# Binding a PARCEL domain protein

A tryptophan in a loop, with several phenylalanines nearby, marked the site on this target, a PARCEL domain protein from Mycoplasma leachii. The binder was a 64-residue minibinder.

Target sequence: MFYSAKSFNQNISSWNISNVVNMSAMFFEAEKFNQPIDNWNVSKVTDMDFLFDGAITFNQNINDWKTDSLTDLTYTFRSAISFNQPLNKWDVSKVKSMDGMFTEATSFNQDISSWNTSNV

Starting binder: MREWEKIFKKLLSEEDFKEAVKTVDEALKKGYDVKVLPNGAIKVRDPKKNSRPEPIKPFIVPPQ

Backbone model:
Amino acid sequence: MFYSAKSFNQNISSWNISNVVNMSAMFFEAEKFNQPIDNWNVSKVTDMDFLFDGAITFNQNINDWKTDSLTDLTYTFRSAISFNQPLNKWDVSKVKSMDGMFTEATSFNQDISSWNTSNV
Amino acid sequence: MREWEKIFKKLLSEEDFKEAVKTVDEALKKGYDVKVLPNGAIKVRDPKKNSRPEPIKPFIVPPQ
């Protein structure tokens, strides 16, 4: 079962993400989506490329996500024009690409200077 | 059944499956390279360009 992304804005905090490896494009162009997902267990996720690309209303705090397995952040917040939450706690030490991660993320203004980007 | 159809068959109702297959077939007819991910995301690439695959048609699919 799937939902049209442009209108999707259901509370999905109860979804079990604990076995998900690949979140690529999950909220691509989910223009209405802005529900809390801070409690999701994303510890096995390796791919978040395009995850919020075009998610123009999304602005939930996801700083507590444990990103220990993350390798791909390509375009994750491209055109996520409302997003402005901290990300300083994310472990990006294994990330190989951040190409365009914040392209057109015009509200984003958070300190990520603590990130270890040595594998980018 | 084509390998990428198996992904949609696992994830989608019959009606949504038909729509997803139609989406992929339309991209293939236009000559695009198509990749369907385990989460149901559809990425396309114009083989005439040196570019990465990019998503098309936004679907939200619940995790299994």

All structures and binding outcomes here were predictions, with no experimental measurement behind them. Each mutant was made from, and compared with, the best design so far, called the parent sequence.

## The target's N-terminus and tryptophan loop

The first mutant changed binder leucine 11 to isoleucine, phenylalanine 59 to histidine and valine 61 to lysine, a set predicted to be unfavorable for binding. In the parent, Leu11 made a backbone hydrogen bond with target Met1, Phe59 packed on target Phe2, and Val61 grazed both. Polar side chains may have suited this nonpolar patch poorly, but the mutant could not be placed reliably.

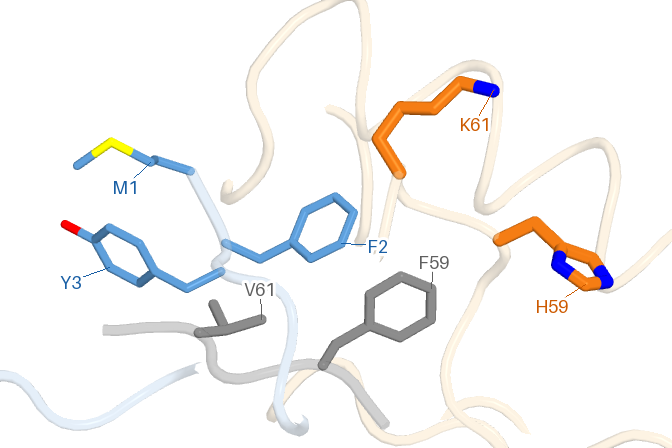
Phe59 to His and Val61 to Lys, overlaid on the parent's pose near target Met1, Phe2 and Tyr3, with old side chains gray, new ones orange and target residues blue. Each close-up shows one of several predicted models, with close polar atoms joined by dashes; some don't hold up in repeat predictions, and the text doesn't count them.

With leucine 12 to tyrosine, proline 55 to alanine and proline 63 to valine, the binder was modelled to perform far worse than the parent sequence. The originals had rested on target Phe2, on Ala25, Phe28 and Phe50, and on Trp15 and Ile17, respectively. Proline stiffens the backbone and stacks well on aromatic rings, so replacing two possibly cost both rigidity and packing. No dependable pose emerged.

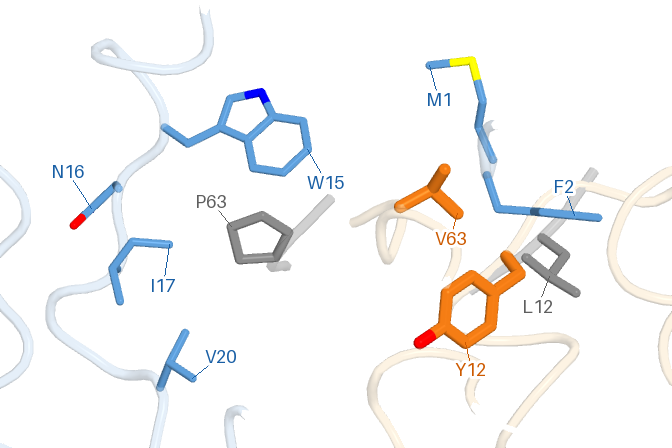
Pro63 to Val and Leu12 to Tyr, overlaid on the parent's pose near target Phe2, Trp15 and Ile17.

Changing asparagine 39 to aspartate, proline 55 to glutamate and proline 62 to leucine strongly disfavored complex formation in the prediction. Binder Asn39 had hydrogen-bonded to the backbone of target Asn22 and Ser24, and Pro62 had lain against target Tyr3 and Trp15. Aspartate lacks asparagine's side-chain donor, and Glu55 would bring charge to a hydrophobic patch, though the uncertain pose left both explanations open.

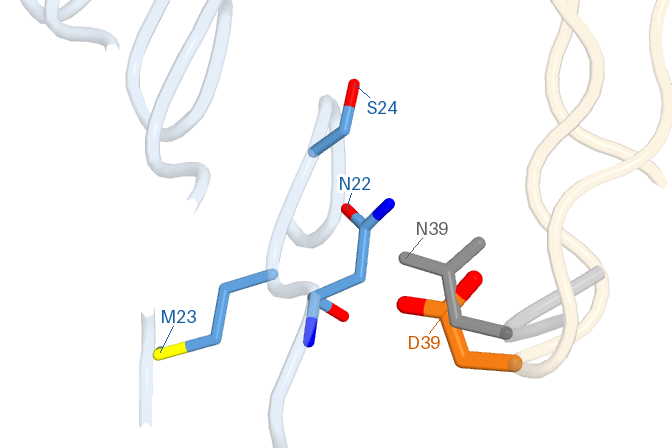
Asn39 to Asp, overlaid on the parent's pose near target Asn22, Met23 and Ser24.

In this binder, asparagine 39 to threonine, arginine 52 to isoleucine and proline 63 to tryptophan reduced predicted binding. Arg52 had formed a salt bridge with target Asp99 and packed on Thr74 and Tyr75. Isoleucine cannot pair with an acid, and tryptophan may have crowded target Trp15, but the new contacts were unresolved.

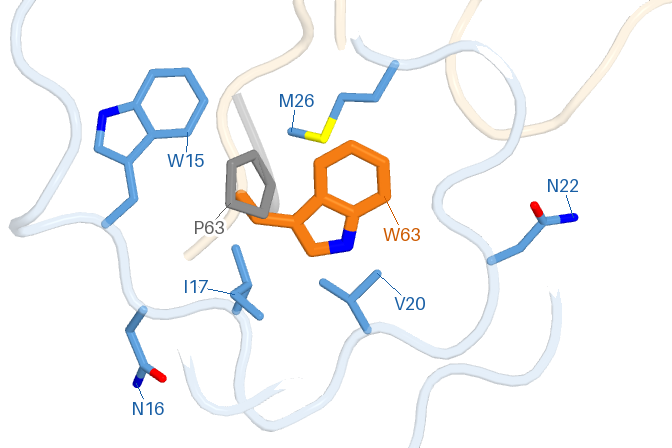
Pro63 to Trp beside target Trp15, Ile17 and Val20.

Leucine 12 to tyrosine, glutamate 54 to methionine and proline 63 to threonine were together computed to be unfavorable for binding. Binder Glu54 had packed on target Phe50 and paired with Arg78. With no reliable pose the cause stayed unclear, although every mutant replacing Pro63 had now fared poorly.

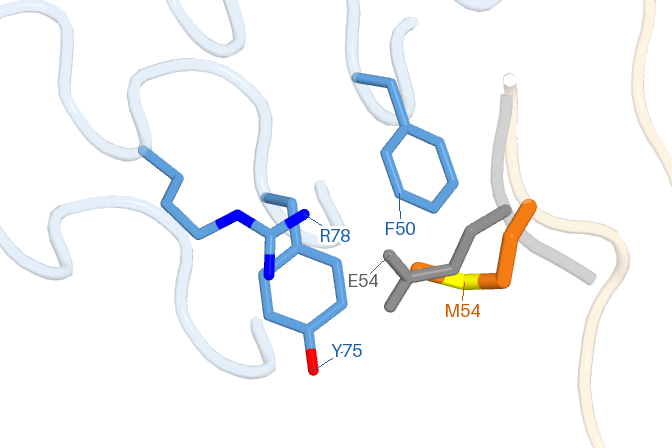
Glu54 to Met beside target Phe50, Tyr75 and Arg78.

The form combining leucine 12 to phenylalanine with phenylalanine 59 to aspartate was predicted to perform far worse than the parent. Both original side chains had packed on target Phe2. Extra bulk or a carboxylate beside that ring could have been responsible, but the binder's placement was uncertain. The starting design remained the parent.

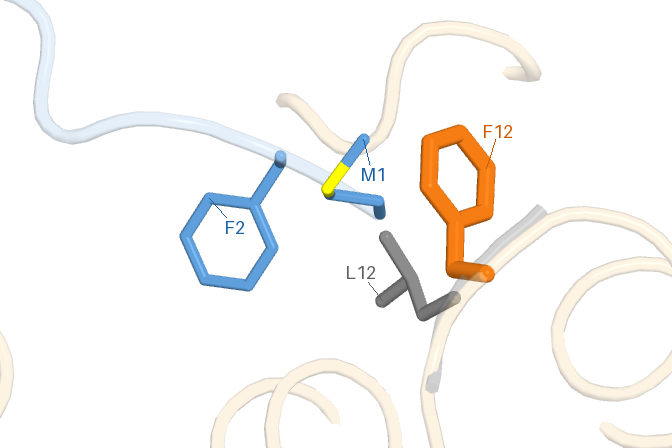
Leu12 to Phe, overlaid on the parent's pose near target Met1 and Phe2.

## Around target Asp49 and Phe50

Alanine 41 to valine left modelled complex formation essentially unaffected and was not kept. Alanine had only brushed target Ser24 and Ala25, whereas the larger valine packed on Ala25. Meanwhile, binder Lys43 lost its packing on target Phe50, and Arg52 its packing on Tyr75, perhaps cancelling the gain.

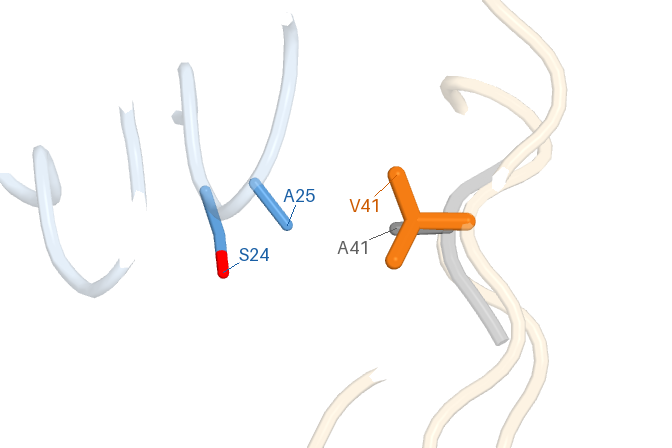
Ala41 to Val beside target Ser24 and Ala25.

Lysine 43 to serine, on its own, reduced predicted binding. From the binder's second strand, lysine had hydrogen-bonded to target Ser24, formed a salt bridge with Asp49 and packed on Phe50. The mutant gave no trustworthy pose, but serine presumably lacked the necessary reach and charge.

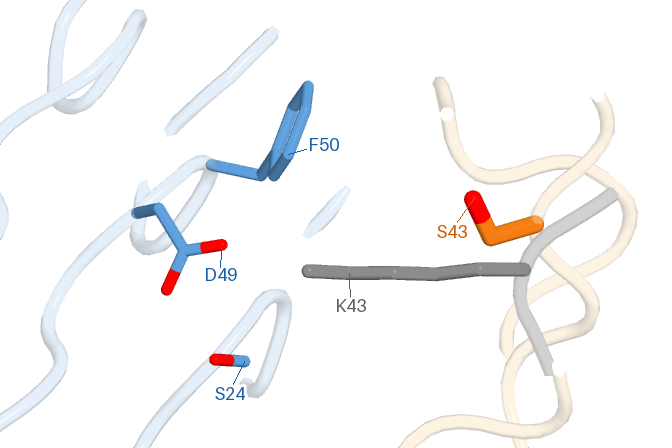
Lys43 to Ser beside target Ser24, Asp49 and Phe50.

Leucine 11 to lysine, arginine 52 to histidine and proline 62 to glutamate were collectively predicted to be neutral for binding, so the parent stayed. Binder Lys11 lacked the backbone bond to target Met1. His52 traded the Asp99 salt bridge for a hydrogen bond to target Asp49, and Glu62 kept target Trp15 but not Tyr3. Binder Pro63 gained target Val20 and Met26, while Glu54 lost its Arg78 salt bridge. Gains and losses apparently balanced.

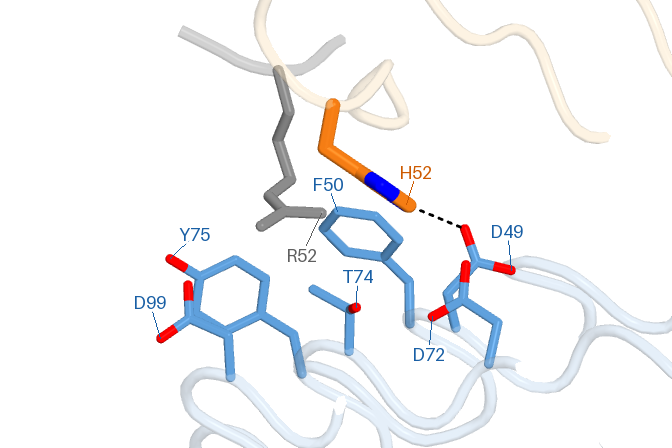
Arg52 to His beside target Asp49, Phe50, Thr74 and Asp99.

With glutamate 54 to aspartate and proline 55 to lysine, the binder was computed to perform far worse than the parent, and its pose was uncertain. Both original residues had packed on target Phe50. Every large loss involving position 55 had removed its proline, suggesting that the compact ring suited target Ala25, Phe28 and Phe50, although it was never changed alone.

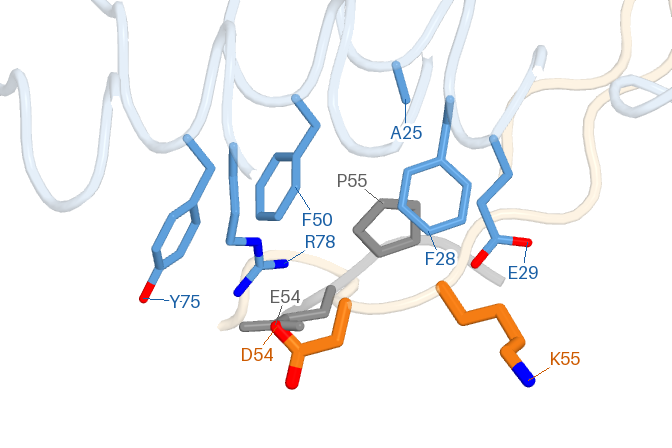
Glu54 to Asp and Pro55 to Lys beside target Ala25, Phe28, Phe50 and Arg78.

Lysine 43 to glutamate was predicted to disfavor complex formation. No reliable pose was found, but an acid here would face target Asp49, the former salt-bridge partner. Together with the serine result, this suggested a need for a long, positive side chain.

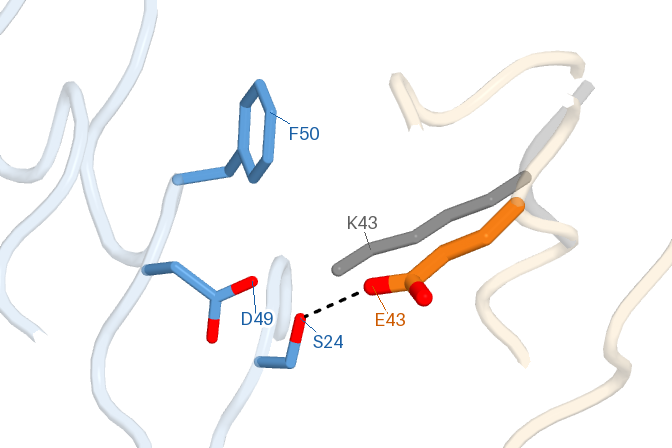
Lys43 to Glu beside target Ser24, Asp49 and Phe50.

## The binder's third strand and tail

Lysine 18 to glutamate, glutamate 54 to arginine and proline 62 to glutamate jointly boosted predicted binding, and this mutant became the parent. Binder position 18 had no steady target contact either way. Arg54 still packed on target Phe50, so the lost Arg78 salt bridge was evidently dispensable. Glu62 kept target Trp15, and Pro63 again gained Val20 and Met26. That shift accompanied both Glu62 mutants, but only this one improved, so no single substitution could be credited.

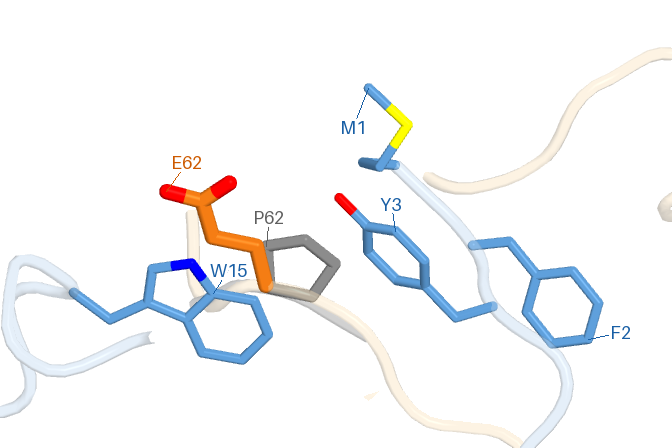
Pro62 to Glu beside target Tyr3 and Trp15.

Alanine 41 to valine, proline 58 to serine and isoleucine 60 to proline were predicted to be favorable for binding and were carried forward. Val41 again packed on target Ala25. Ser58 exchanged packing on target Ala5, Phe28 and Glu29 for hydrogen bonds to the backbone of Ala25 and Met26. Pro60 kept target Ala5 and Phe8 but gave up Trp15, Phe27 and a backbone bond to Tyr3. Binder Arg52 gained a salt bridge with target Asp49, while Leu12 and Phe59 left target Phe2. The new polar bonds may have outweighed the lost packing.

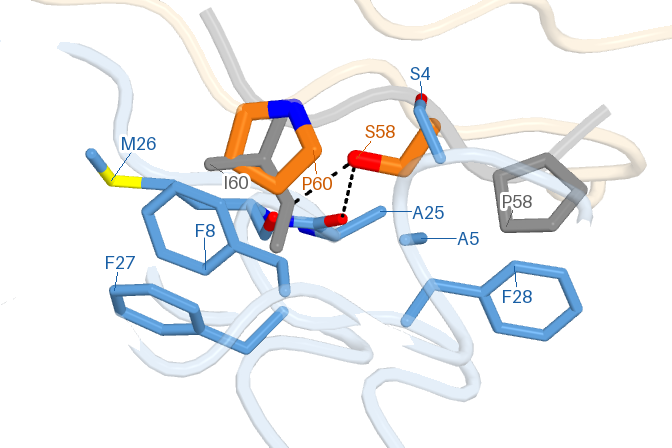
Ile60 to Pro and Pro58 to Ser beside target Ala5, Phe8, Ala25 and Met26.

The form with isoleucine 7 to arginine and isoleucine 56 to leucine was modelled to perform better than the parent and replaced it. Binder position 7 made no steady target contact, and position 56 only skimmed target Phe28, before and after. Binder Asp16 newly packed on target Ser4, but the contacts explained little.

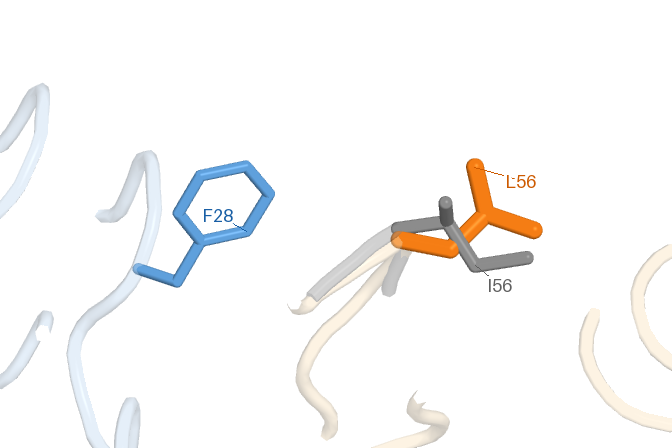
Ile56 to Leu beside target Phe28.

## The polar contacts and the supporting helix

Leucine 37 to phenylalanine, arginine 52 to lysine and serine 58 to glutamate strongly disfavored the predicted complex, leaving no dependable pose. Binder Leu37 had lightly touched target Asn22 and Ser24. Arg52 had bridged target Asp49 and Asp72 and hydrogen-bonded to Thr74, and Ser58 had bonded to the backbone of target Ala5 and Met26. Lysine lacks arginine's broad hydrogen-bonding head, and glutamate cannot replace a hydroxyl donor; either change, or the bulkier Phe37, might have mattered.

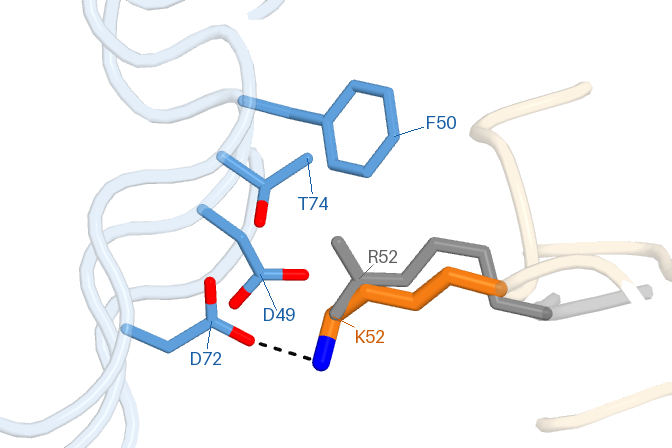
Arg52 to Lys beside target Asp49, Asp72 and Thr74.

In this binder, alanine 20 to phenylalanine boosted predicted binding and was kept. Neither residue, in the binder's second helix, made steady contact with the target. The ring may have improved the binder's own packing, but interface contacts offered no explanation.

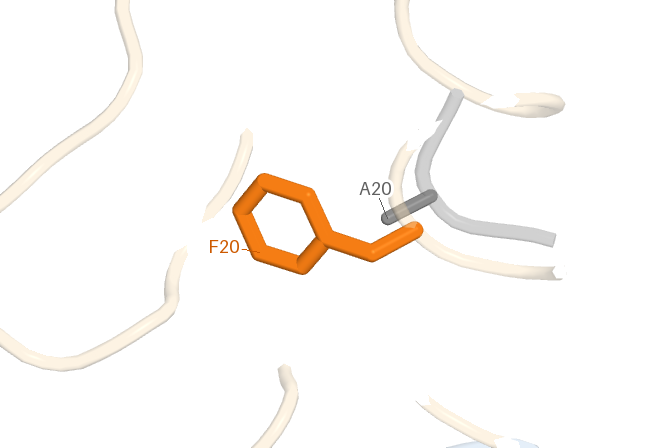
Ala20 to Phe, with no target residue close enough to be drawn.

## What the site favored

That mutant was the best overall, with a confidently modelled interface and far better predicted binding than the starting design.

Final binder: MREWEKRFKKLLSEEDFEEFVKTVDEALKKGYDVKVLPNGVIKVRDPKKNSRPRPLKSFPVEPQ

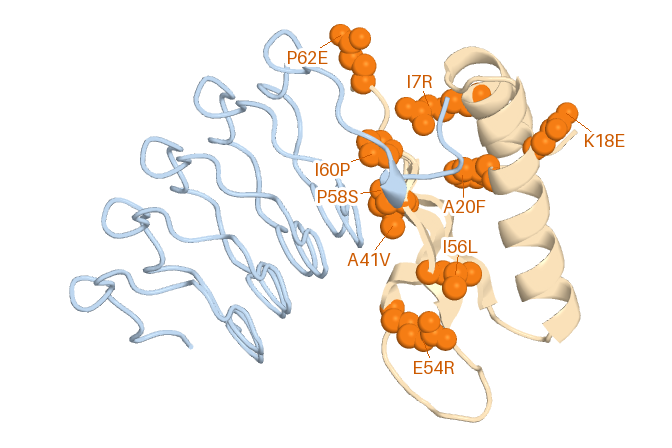
The whole final complex, with the target pale blue, the binder pale orange and side chains that differ from the start as orange spheres.

The predictions favored positive side chains facing the target's acids: binder Lys43 against Asp49 and Ser24, and Arg52 against Asp49 and Asp72. They favored compact rings on hydrophobic patches: binder Pro55 on target Ala25, Phe28 and Phe50, Pro60 on Ala5 and Phe8, and Pro63 on Trp15, Ile17 and Val20. Small polar residues, binder Asn39 and Ser58, bonded to the target backbone from Ser24 to Met26, while Val41, neutral alone, covered target Ala25. Packing on target Phe2 appeared dispensable.

The clearest thing to avoid was serine or glutamate at binder position 43. The predictions also argued against replacing binder Pro55, Pro63 or Asn39, or putting polar residues at 59, though that evidence came only from combined substitutions.